Client: The target is the Activator of Hsp90 ATPase homologue 1/2-like C-terminal domain-containing protein, from Bacteria.
Target sequence: MSGGKTNVELKSDREVIVTRDFAAPARLVWEAMSKPEYVRRWYGLKILDCTVCEIDHRVGGKWRFVLRAPDGSEHAFSGEYREIDAQRRVVYTENYEPLGPGHEIVVTATFEERDGYTRLTSHLLYKSQADRDGHLQSGMEAGANESHDRLAELLATLT
Starting binder: DEKLREQQAWIMEELADPEKRERALKQLPEEQREAVRAAVEELLATGLSNEERGERLVEKLIEEQEKAPPTEPPLVMKIIFGLYQ

Predicted starting complex, target first:
Amino acid sequence: MSGGKTNVELKSDREVIVTRDFAAPARLVWEAMSKPEYVRRWYGLKILDCTVCEIDHRVGGKWRFVLRAPDGSEHAFSGEYREIDAQRRVVYTENYEPLGPGHEIVVTATFEERDGYTRLTSHLLYKSQADRDGHLQSGMEAGANESHDRLAELLATLT
Amino acid sequence: DEKLREQQAWIMEELADPEKRERALKQLPEEQREAVRAAVEELLATGLSNEERGERLVEKLIEEQEKAPPTEPPLVMKIIFGLYQ
């Protein structure tokens, strides 16, 4: 089973900090988050069907994931990489396409390795408190926890 | 499609547990909650497979979605998130 628990902290009216420890070196956590063949295996709730997983992993590169729900609805997420410091830090934008423009989230993910574990810290910066509250109310904490459990399971197969 | 049928069967398999069922239903707006609860209970009482039950439940959720405000998030997703609680 996964060895960690996802923690969600409300840092300010527009900021959320999501933290999870993984029993894997930073290079593997980084790789699993950077390659579409890995991301499609862990991103989102297991019940959802990943029909699109595209990553152009470079500054200015774009990414797009589409998850199909049991009612046939498609939940598309997309964004752009702003900073990449391999195995240490990545900054990217995230949009939930059905919500339309104006609700972009800036995500800063950092990777801190200690004693064979990696702490993944994701800082989410919203455009407004309403956007932050809406994201929380949509079930983001449960979604992040499930995704991280699936990532932990994937990482175990790679070590 | 086979993947959709598997997804739909999973939902009904989980909803057979009364505790999980109540957690999932609690995520729905009050206006749709009792209609969906009644549908789930009726489906569970049938001899149908969980694939058939799941398909009919999803049809009911789509029907109830049409009665909700246009801004209401997908009811099927509320059920799913409730099952992951």
């Amino acid at each position: 089973m996964s060895g960690g628990k996802t923690n969600v902290e409300l840092k300010s009216d527009r900021e959320v900090i999501v933290t999870r420890d993984f029993a894997a070196p930073a290079r593997l956590v980084w790789e699993a988050m950077s390659k579409p063949e890995y991301v499609r295996r862990w991103y989102g709730l297991k019940i959802l069907d990943c029909t699109v997983c595209e990553i152009d992993h470079r500054v200015g590169g774009k990414w797009r994931f589409v998850l199909r729900a049991p009612d046939g609805s498609e939940h598309a997420f997309s964004g752009e990489y702003r900073e990449i410091d391999a195995q240490r830090r990545v900054v990217y934008t995230e949009n939930y396409e059905p919500l339309g423009p104006g609700h972009e989230i800036v995500v800063t993910a950092t990777f801190e390795e200690r004693d064979g574990y990696t702490r993944l810290t994701s800082h989410l910066l919203y455009k407004s408190q309403a956007d932050r509250d809406g994201h929380l109310q949509s079930g983001m904490e449960a979604g992040a926890n499930e995704s991280h459990d699936r990532l932990a399971e994937l990482l175990a197969t790679l070590t | 499609d086979e993947k959709l049928r598997e997804q739909q069967a999973w939902i009904m398999e989980e909803l057979a547990d009364p505790e999980k069922r109540e957690r999932a239903l609690k995520q729905l707006p009050e206006e749709q909650r009792e209609a969906v609860r009644a549908a789930v209970e009726e489906l569970l009482a049938t001899g149908l497979s969980n694939e058939e039950r799941g398909e009919r439940l999803v049809e009911k959720l789509i029907e109830e979605q049409e009665k909700a405000p246009p801004t209401e998030p997908p009811l099927v997703m509320k059920i799913i998130f409730g099952l992951y609680q």
Nothing here was tested at the bench: the structures, and every effect on binding, are a model's predictions.

Client: The first step makes two substitutions in the binder's helix 5, M77P and F81L. How does the pair compare with the starting design, our first baseline?

Consultant: Predicted binding is about unchanged, so the starting design remains the baseline. M77 sits against the target's L48, whereas P77 rests on A69 and H75. F81 touches the target's L45, S138 and G139, and the smaller L81 keeps only S138. Elsewhere, the binder's D1 loses its salt bridge with the target's R68, while K3 gains an H-bond to the backbone of K46. Gains and losses may roughly cancel, but the two substitutions can't be separated.

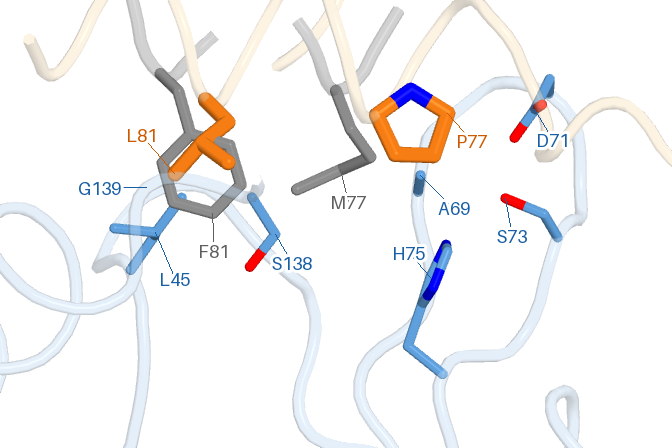
M77P and F81L, with the old side chains gray, the new ones orange and the target's residues, including L45, A69, H75 and S138, blue. Throughout, dashed lines are the polar contacts of just the one model drawn; the text follows the consensus of the predictions, so the two can differ.

Client: The next step pairs I62F in helix 4 with Y84N, close to the binder's C-terminus. What happens?

Consultant: The pair is predicted to be strongly damaging, and the baseline stays. F62 still packs against the target's D71, as I62 does, so the contacts show little change there. At the other site, Y84 packs against the target's L45, I47 and E146, and its side chain H-bonds to the backbone of I47. N84 keeps only E146, now with an H-bond. The loss of a large aromatic side chain probably matters, though this step alone can't assign the blame.

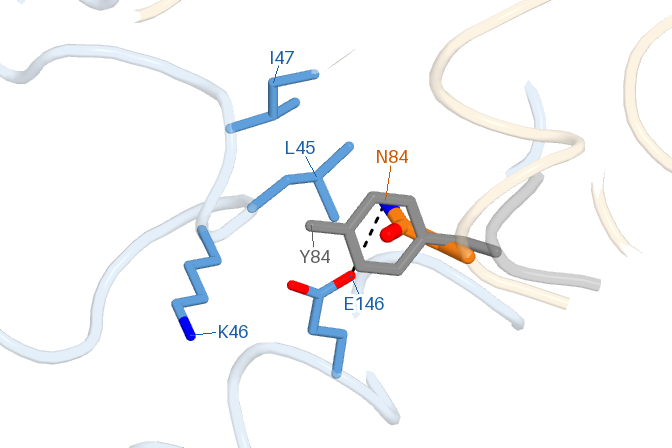
Y84N beside the target's L45, K46, I47 and E146.

Client: Now helix 1 of the binder, with Q7E alone. Does a negative charge suit that position?

Consultant: It scores below the baseline, which is kept. Q7 packs against the target's I47 and P70, and its side chain H-bonds to the backbone of I47 and R68. E7 holds the same packing and adds a salt bridge with R68, but both of those H-bonds disappear. The likely reading is that the new charge pairing doesn't make up for them.

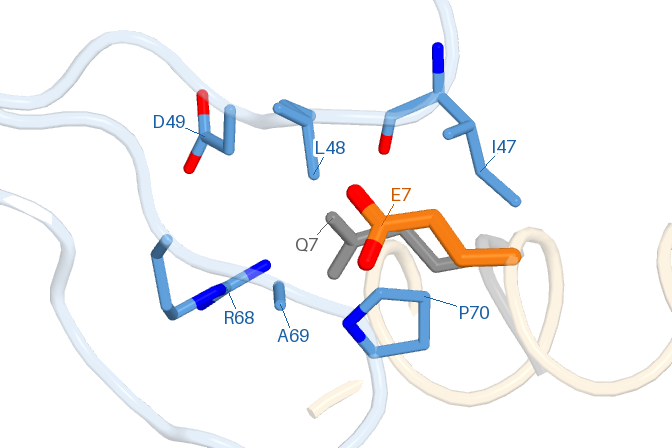
Q7E near the target's I47, R68 and P70.

Client: The same residue again, this time Q7V: a short, greasy side chain in place of a polar one. The result?

Consultant: Predicted binding is much weaker, and the baseline doesn't move. V7 still touches the target's I47 and P70 but can't form the H-bonds that Q7 makes to the backbone of I47 and R68. Neighbors on the binder suffer too: D1 loses its salt bridge with R68, Q8 its H-bond to the backbone of P70, and I11 its packing on P70. Valine is probably too short to fill the space glutamine occupies.

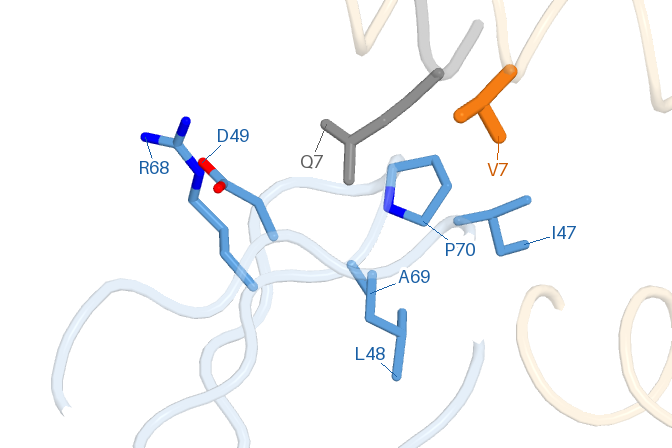
Q7V near the target's I47, R68 and P70.

Client: Back to helix 5 for M77L, a swap between two nonpolar side chains. Does it matter?

Consultant: It is predicted to be harmful, so the baseline holds. M77 packs against the target's L48; L77 leaves that residue and touches H75 instead. Leucine is nonpolar as well, so greasiness alone doesn't decide the matter. Methionine's longer, more flexible chain may simply suit the spot better.

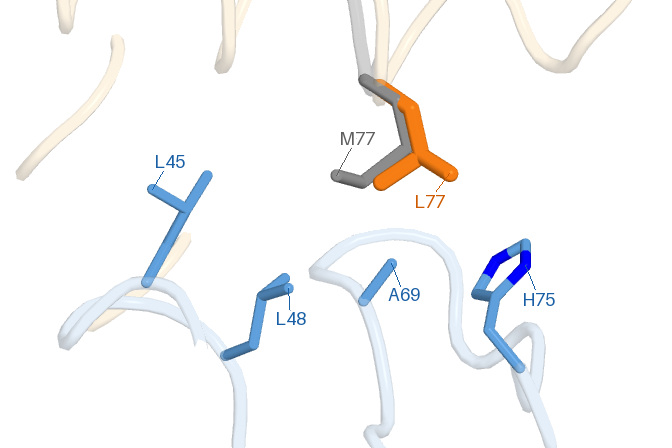
M77L near the target's L45, L48, A69 and H75.

Client: Position 7 once more, with Q7I. How does isoleucine do?

Consultant: Far below the baseline, which stays in place. Here the model can't settle on a reliable placement for the complex, so there are no new contacts to compare with Q7's packing on the target's I47 and P70 or its H-bonds to the backbone of I47 and R68. Isoleucine can't make those H-bonds, which may contribute, but the size of the drop is left unexplained.

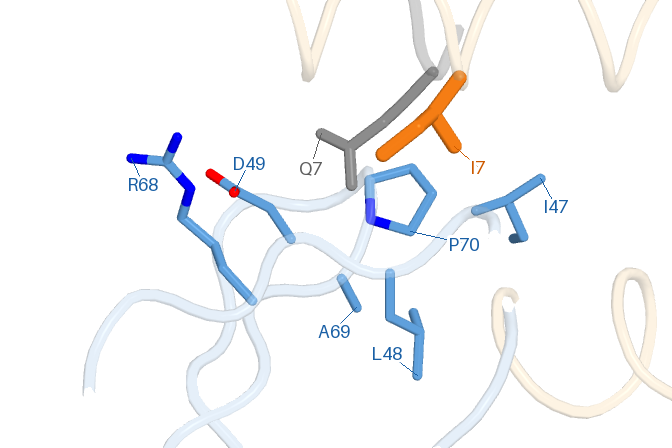
Q7I near the target's I47, R68 and P70.

Client: Then Y84A, which trims the tyrosine down to a methyl group. What does the model say?

Consultant: Predicted binding is reduced, and the baseline is unchanged. Y84's packing on the target's L45, I47 and E146 shrinks to faint contact with L45 and E146, and the H-bond to the backbone of I47 is gone. The binder's M77 picks up H75 and I80 picks up L45, yet those gains don't rescue the design. Since this substitution stands alone, it indicates that tyrosine's ring and hydroxyl together are worth keeping.

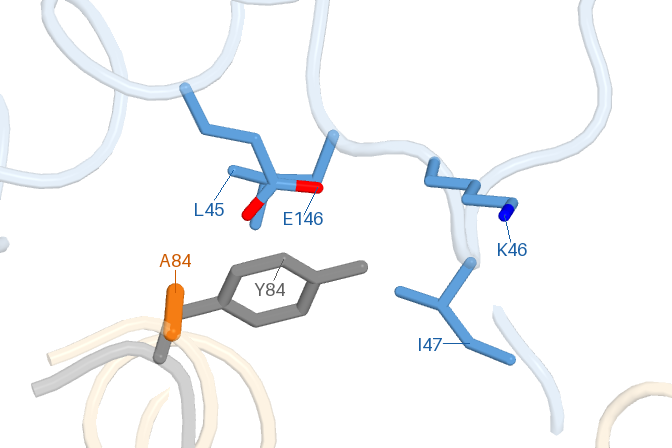
Y84A near the target's L45, K46, I47 and E146.

Client: Next is I80L, in the middle of helix 5. It only rearranges the same carbon atoms. Is that enough to shift anything?

Consultant: It is: the substitution is predicted to be advantageous, and the design with L80 becomes the baseline. I80 and L80 both pack on the target's I47 and P70. The visible difference is next door, where the binder's M77 now reaches H75 while keeping L48. Leucine's different branching may leave its neighbor better placed.

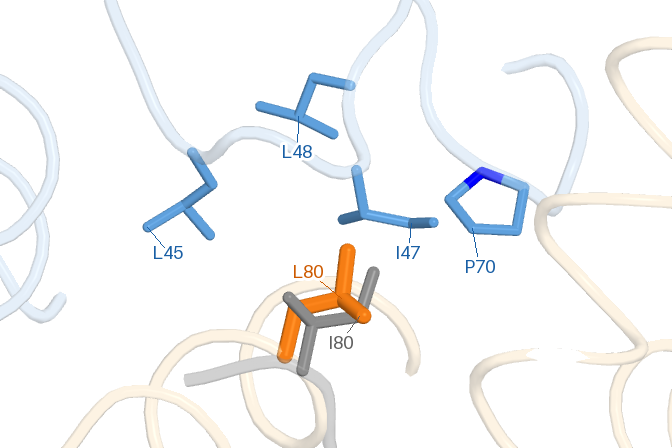
I80L near the target's L45, I47, L48 and P70.

Client: On that new baseline, K3R in helix 1 exchanges one positive side chain for another. Better, worse or neither?

Consultant: Neither; it is predicted to be tolerated, and K3 stays in the baseline. K3 packs against the target's D49. R3 does the same and adds H-bonds from its side chain to the backbone of K46 and I47. On paper that looks richer, but the prediction gives no credit for it. Keeping the positive charge beside D49 fits with the neutral result.

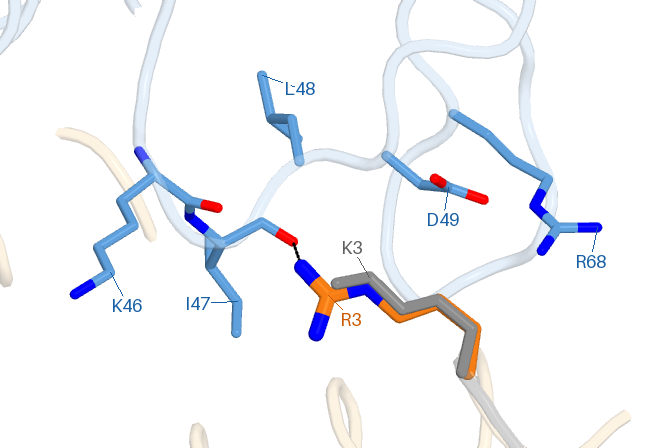
K3R near the target's K46, I47 and D49.

Client: Now two substitutions together, Q7M in helix 1 and F81V in helix 5. Where does the pair land?

Consultant: It scores above the baseline and replaces it, so M7 and V81 are both carried forward. M7 gives up Q7's H-bonds to the backbone of the target's I47 and R68, but packs more widely, on I47, D49, A69 and P70. V81 is smaller than F81 and touches only G139, without L45 or S138. A long, flexible, nonpolar side chain seems able to repay the lost H-bonds at position 7, though the gain belongs to the pair and can't be divided.

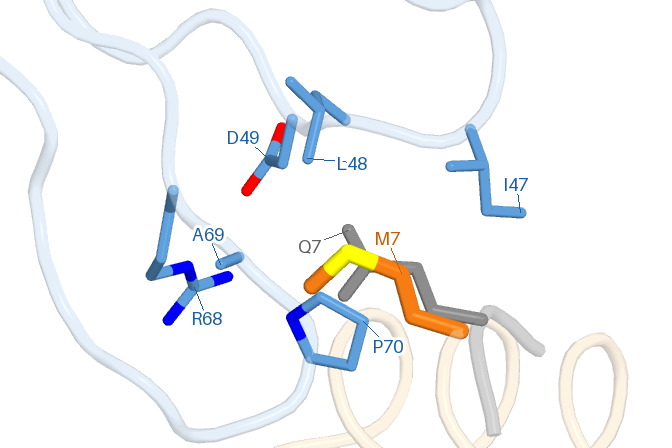
Q7M near the target's I47, D49, A69 and P70.

Client: The following step combines K3Y with I62L in helix 4. How does it fare?

Consultant: Predicted binding is weaker, so the baseline is retained. Y3 still packs on the target's D49 and gains an H-bond to the backbone of I47, while L62 stays on D71 just as I62 does. Elsewhere, the binder's V58 loses P70. Tyrosine lacks lysine's positive charge, which may count against it next to D49, but the pairing leaves the cause open.

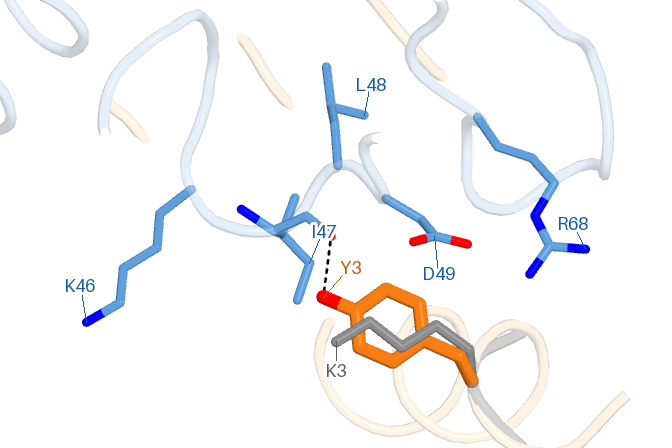
K3Y near the target's K46, I47 and D49.

Client: Y84W puts a larger aromatic ring near the C-terminus. Does more surface help?

Consultant: No, it falls far below the baseline, which keeps Y84. W84 still packs on the target's L45, I47 and E146, and it gains an H-bond to E146. What it lacks is Y84's H-bond to the backbone of I47. Losing that bond, along with tryptophan's extra bulk, is a plausible cause, since the packing list itself is intact.

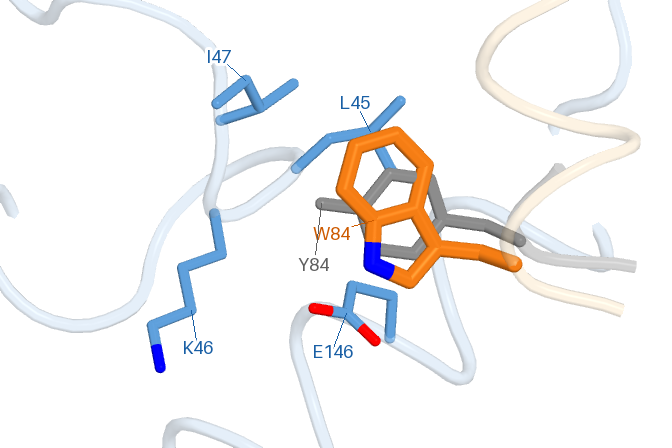
Y84W near the target's L45, K46, I47 and E146.

Client: At the very start of the binder, D1N removes a charge and changes little else. What follows?

Consultant: It is predicted to be harmful, and D1 remains in the baseline. D1 forms a salt bridge with the target's R68; N1 scarcely makes contact with it. The two side chains are nearly the same size, so the missing negative charge is the likely reason.

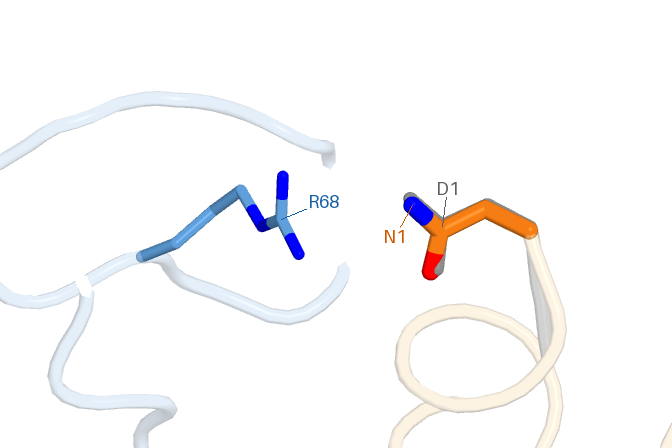
D1N beside the target's R68.

Client: L80F returns to the middle of helix 5, with an aromatic ring instead of leucine. The verdict?

Consultant: Predicted binding is much reduced, and L80 stays. L80 packs on the target's I47 and P70, whereas F80 spreads over L45, I47 and E146 and leaves P70. Some binder neighbors gain contacts, with W10 reaching K46 and I11 reaching I47. Others lose them: M7 gives up A69, V76 gives up D71, and M77 trades H75 for I47. The bulkier ring probably disturbs the surrounding fit.

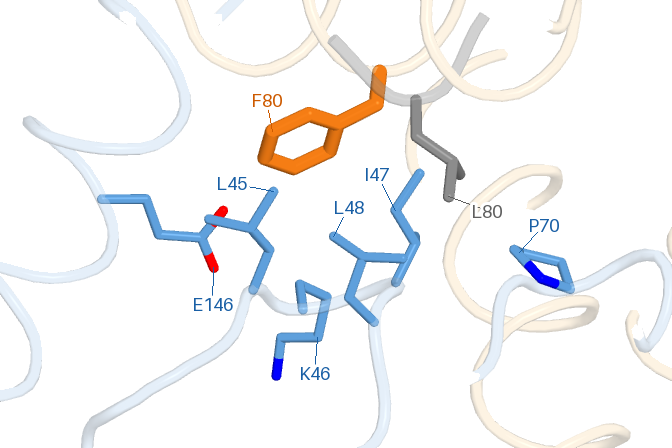
L80F near the target's L45, I47, P70 and E146.

Client: M7E now tests glutamate against the methionine in the current baseline. How does it rank?

Consultant: Below the baseline, so M7 is kept. E7 forms a salt bridge with the target's R68 and still packs on I47 and P70, but loses M7's contacts with D49 and A69. The binder's K3 gains a salt bridge with D49, while V58 and V76 both lose P70. Swapping nonpolar surface for charge appears to be a poor trade here, even with two new salt bridges.

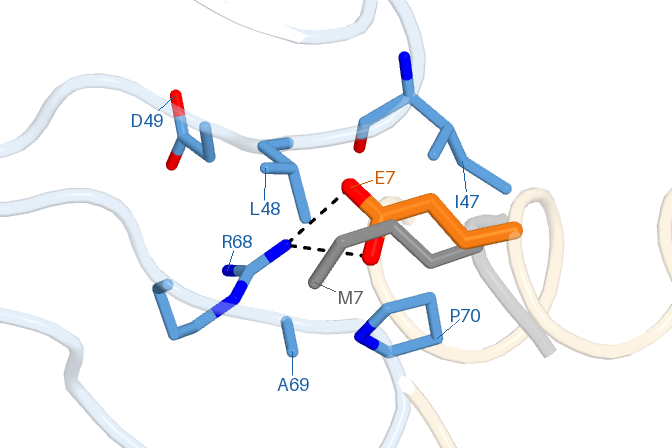
M7E near the target's I47, D49, R68, A69 and P70.

Client: A double step in helix 5 comes next, L80Y with V81K. What is the outcome?

Consultant: The pair is predicted to be severely damaging, and the baseline survives. Y80 packs on the target's L45, I47 and E146 and H-bonds to E146, but abandons P70. K81 finds no stable partner, where V81 touches G139. The binder's M7 also loses A69, and M77 loses H75. A large ring at position 80 may be crowding its neighbors, but how much K81 adds is unknown.

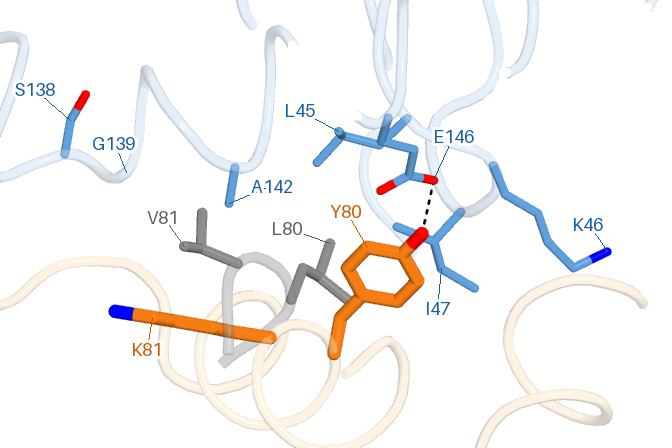
L80Y and V81K near the target's L45, I47, G139 and E146.

Client: And P74R, in the loop just before helix 5?

Consultant: Predicted binding is improved, and R74 enters the baseline. P74 packs only on the target's H75. R74 keeps that contact, adds S73 and forms a salt bridge with D71. A long, positively charged side chain suits the negative charge there, which probably explains the gain.

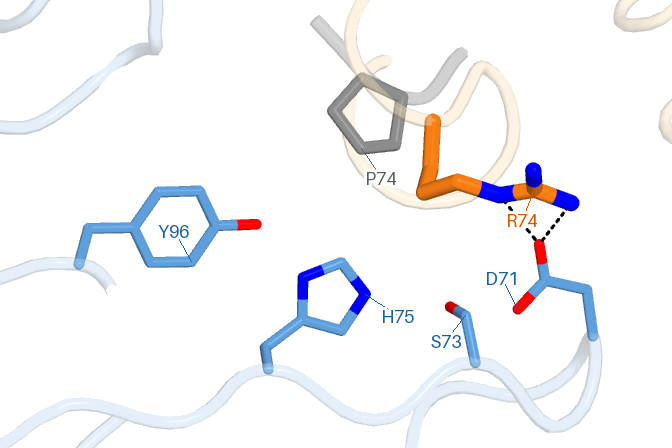
P74R near the target's D71, S73, H75 and Y96.

Client: Which design stands at the end?

Consultant: The one from that step is the overall best. It carries I80L, Q7M, F81V and P74R, and is predicted to bind far better than the starting design.
Final binder: DEKLREMQAWIMEELADPEKRERALKQLPEEQREAVRAAVEELLATGLSNEERGERLVEKLIEEQEKAPPTEPRLVMKILVGLYQ

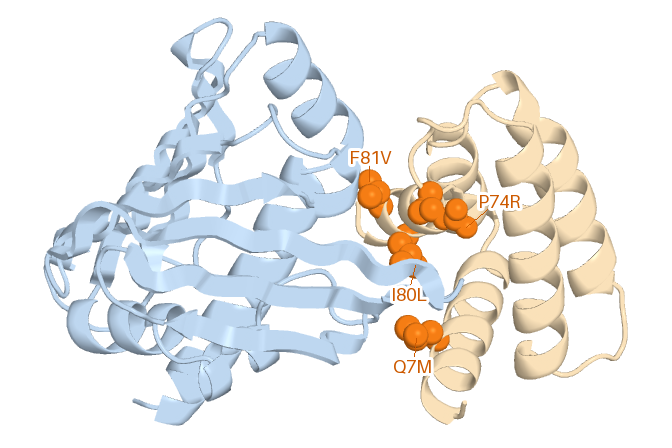
The whole final complex, with the target pale blue, the binder pale orange and the side chains that differ from the start shown as orange spheres.

Client: So what does this target want from a binder?

Consultant: The predictions favor a nonpolar core with well-placed charges around it.

At the core, position 80 wants leucine, facing the target's I47 and P70. Isoleucine is weaker, phenylalanine is much worse, and tyrosine fails in a pair. Position 7 favors a long, flexible, nonpolar side chain across I47, D49, A69 and P70. Valine and isoleucine do badly in place of glutamine, and glutamate loses to both glutamine and methionine. Methionine's edge over glutamine is less certain, because it arrived with F81V. Position 77 prefers methionine to leucine, while proline was only tried in a neutral pair.

Position 84 wants tyrosine, which combines packing on L45, I47 and E146 with an H-bond to the backbone of I47. Alanine and tryptophan both lose that bond and score lower, as does the pair containing asparagine.

At the edges, charge should match charge: a negative side chain at position 1 for R68, and a positive one at position 74 for D71. At position 3, lysine and arginine serve equally well near D49. Position 81 appears to accept a small nonpolar residue, though it was never tested alone.

What to avoid is bulk at position 80, short branched side chains at position 7, and the assumption that an added H-bond or salt bridge must help. Several substitutions here gain one and are still predicted to bind less well.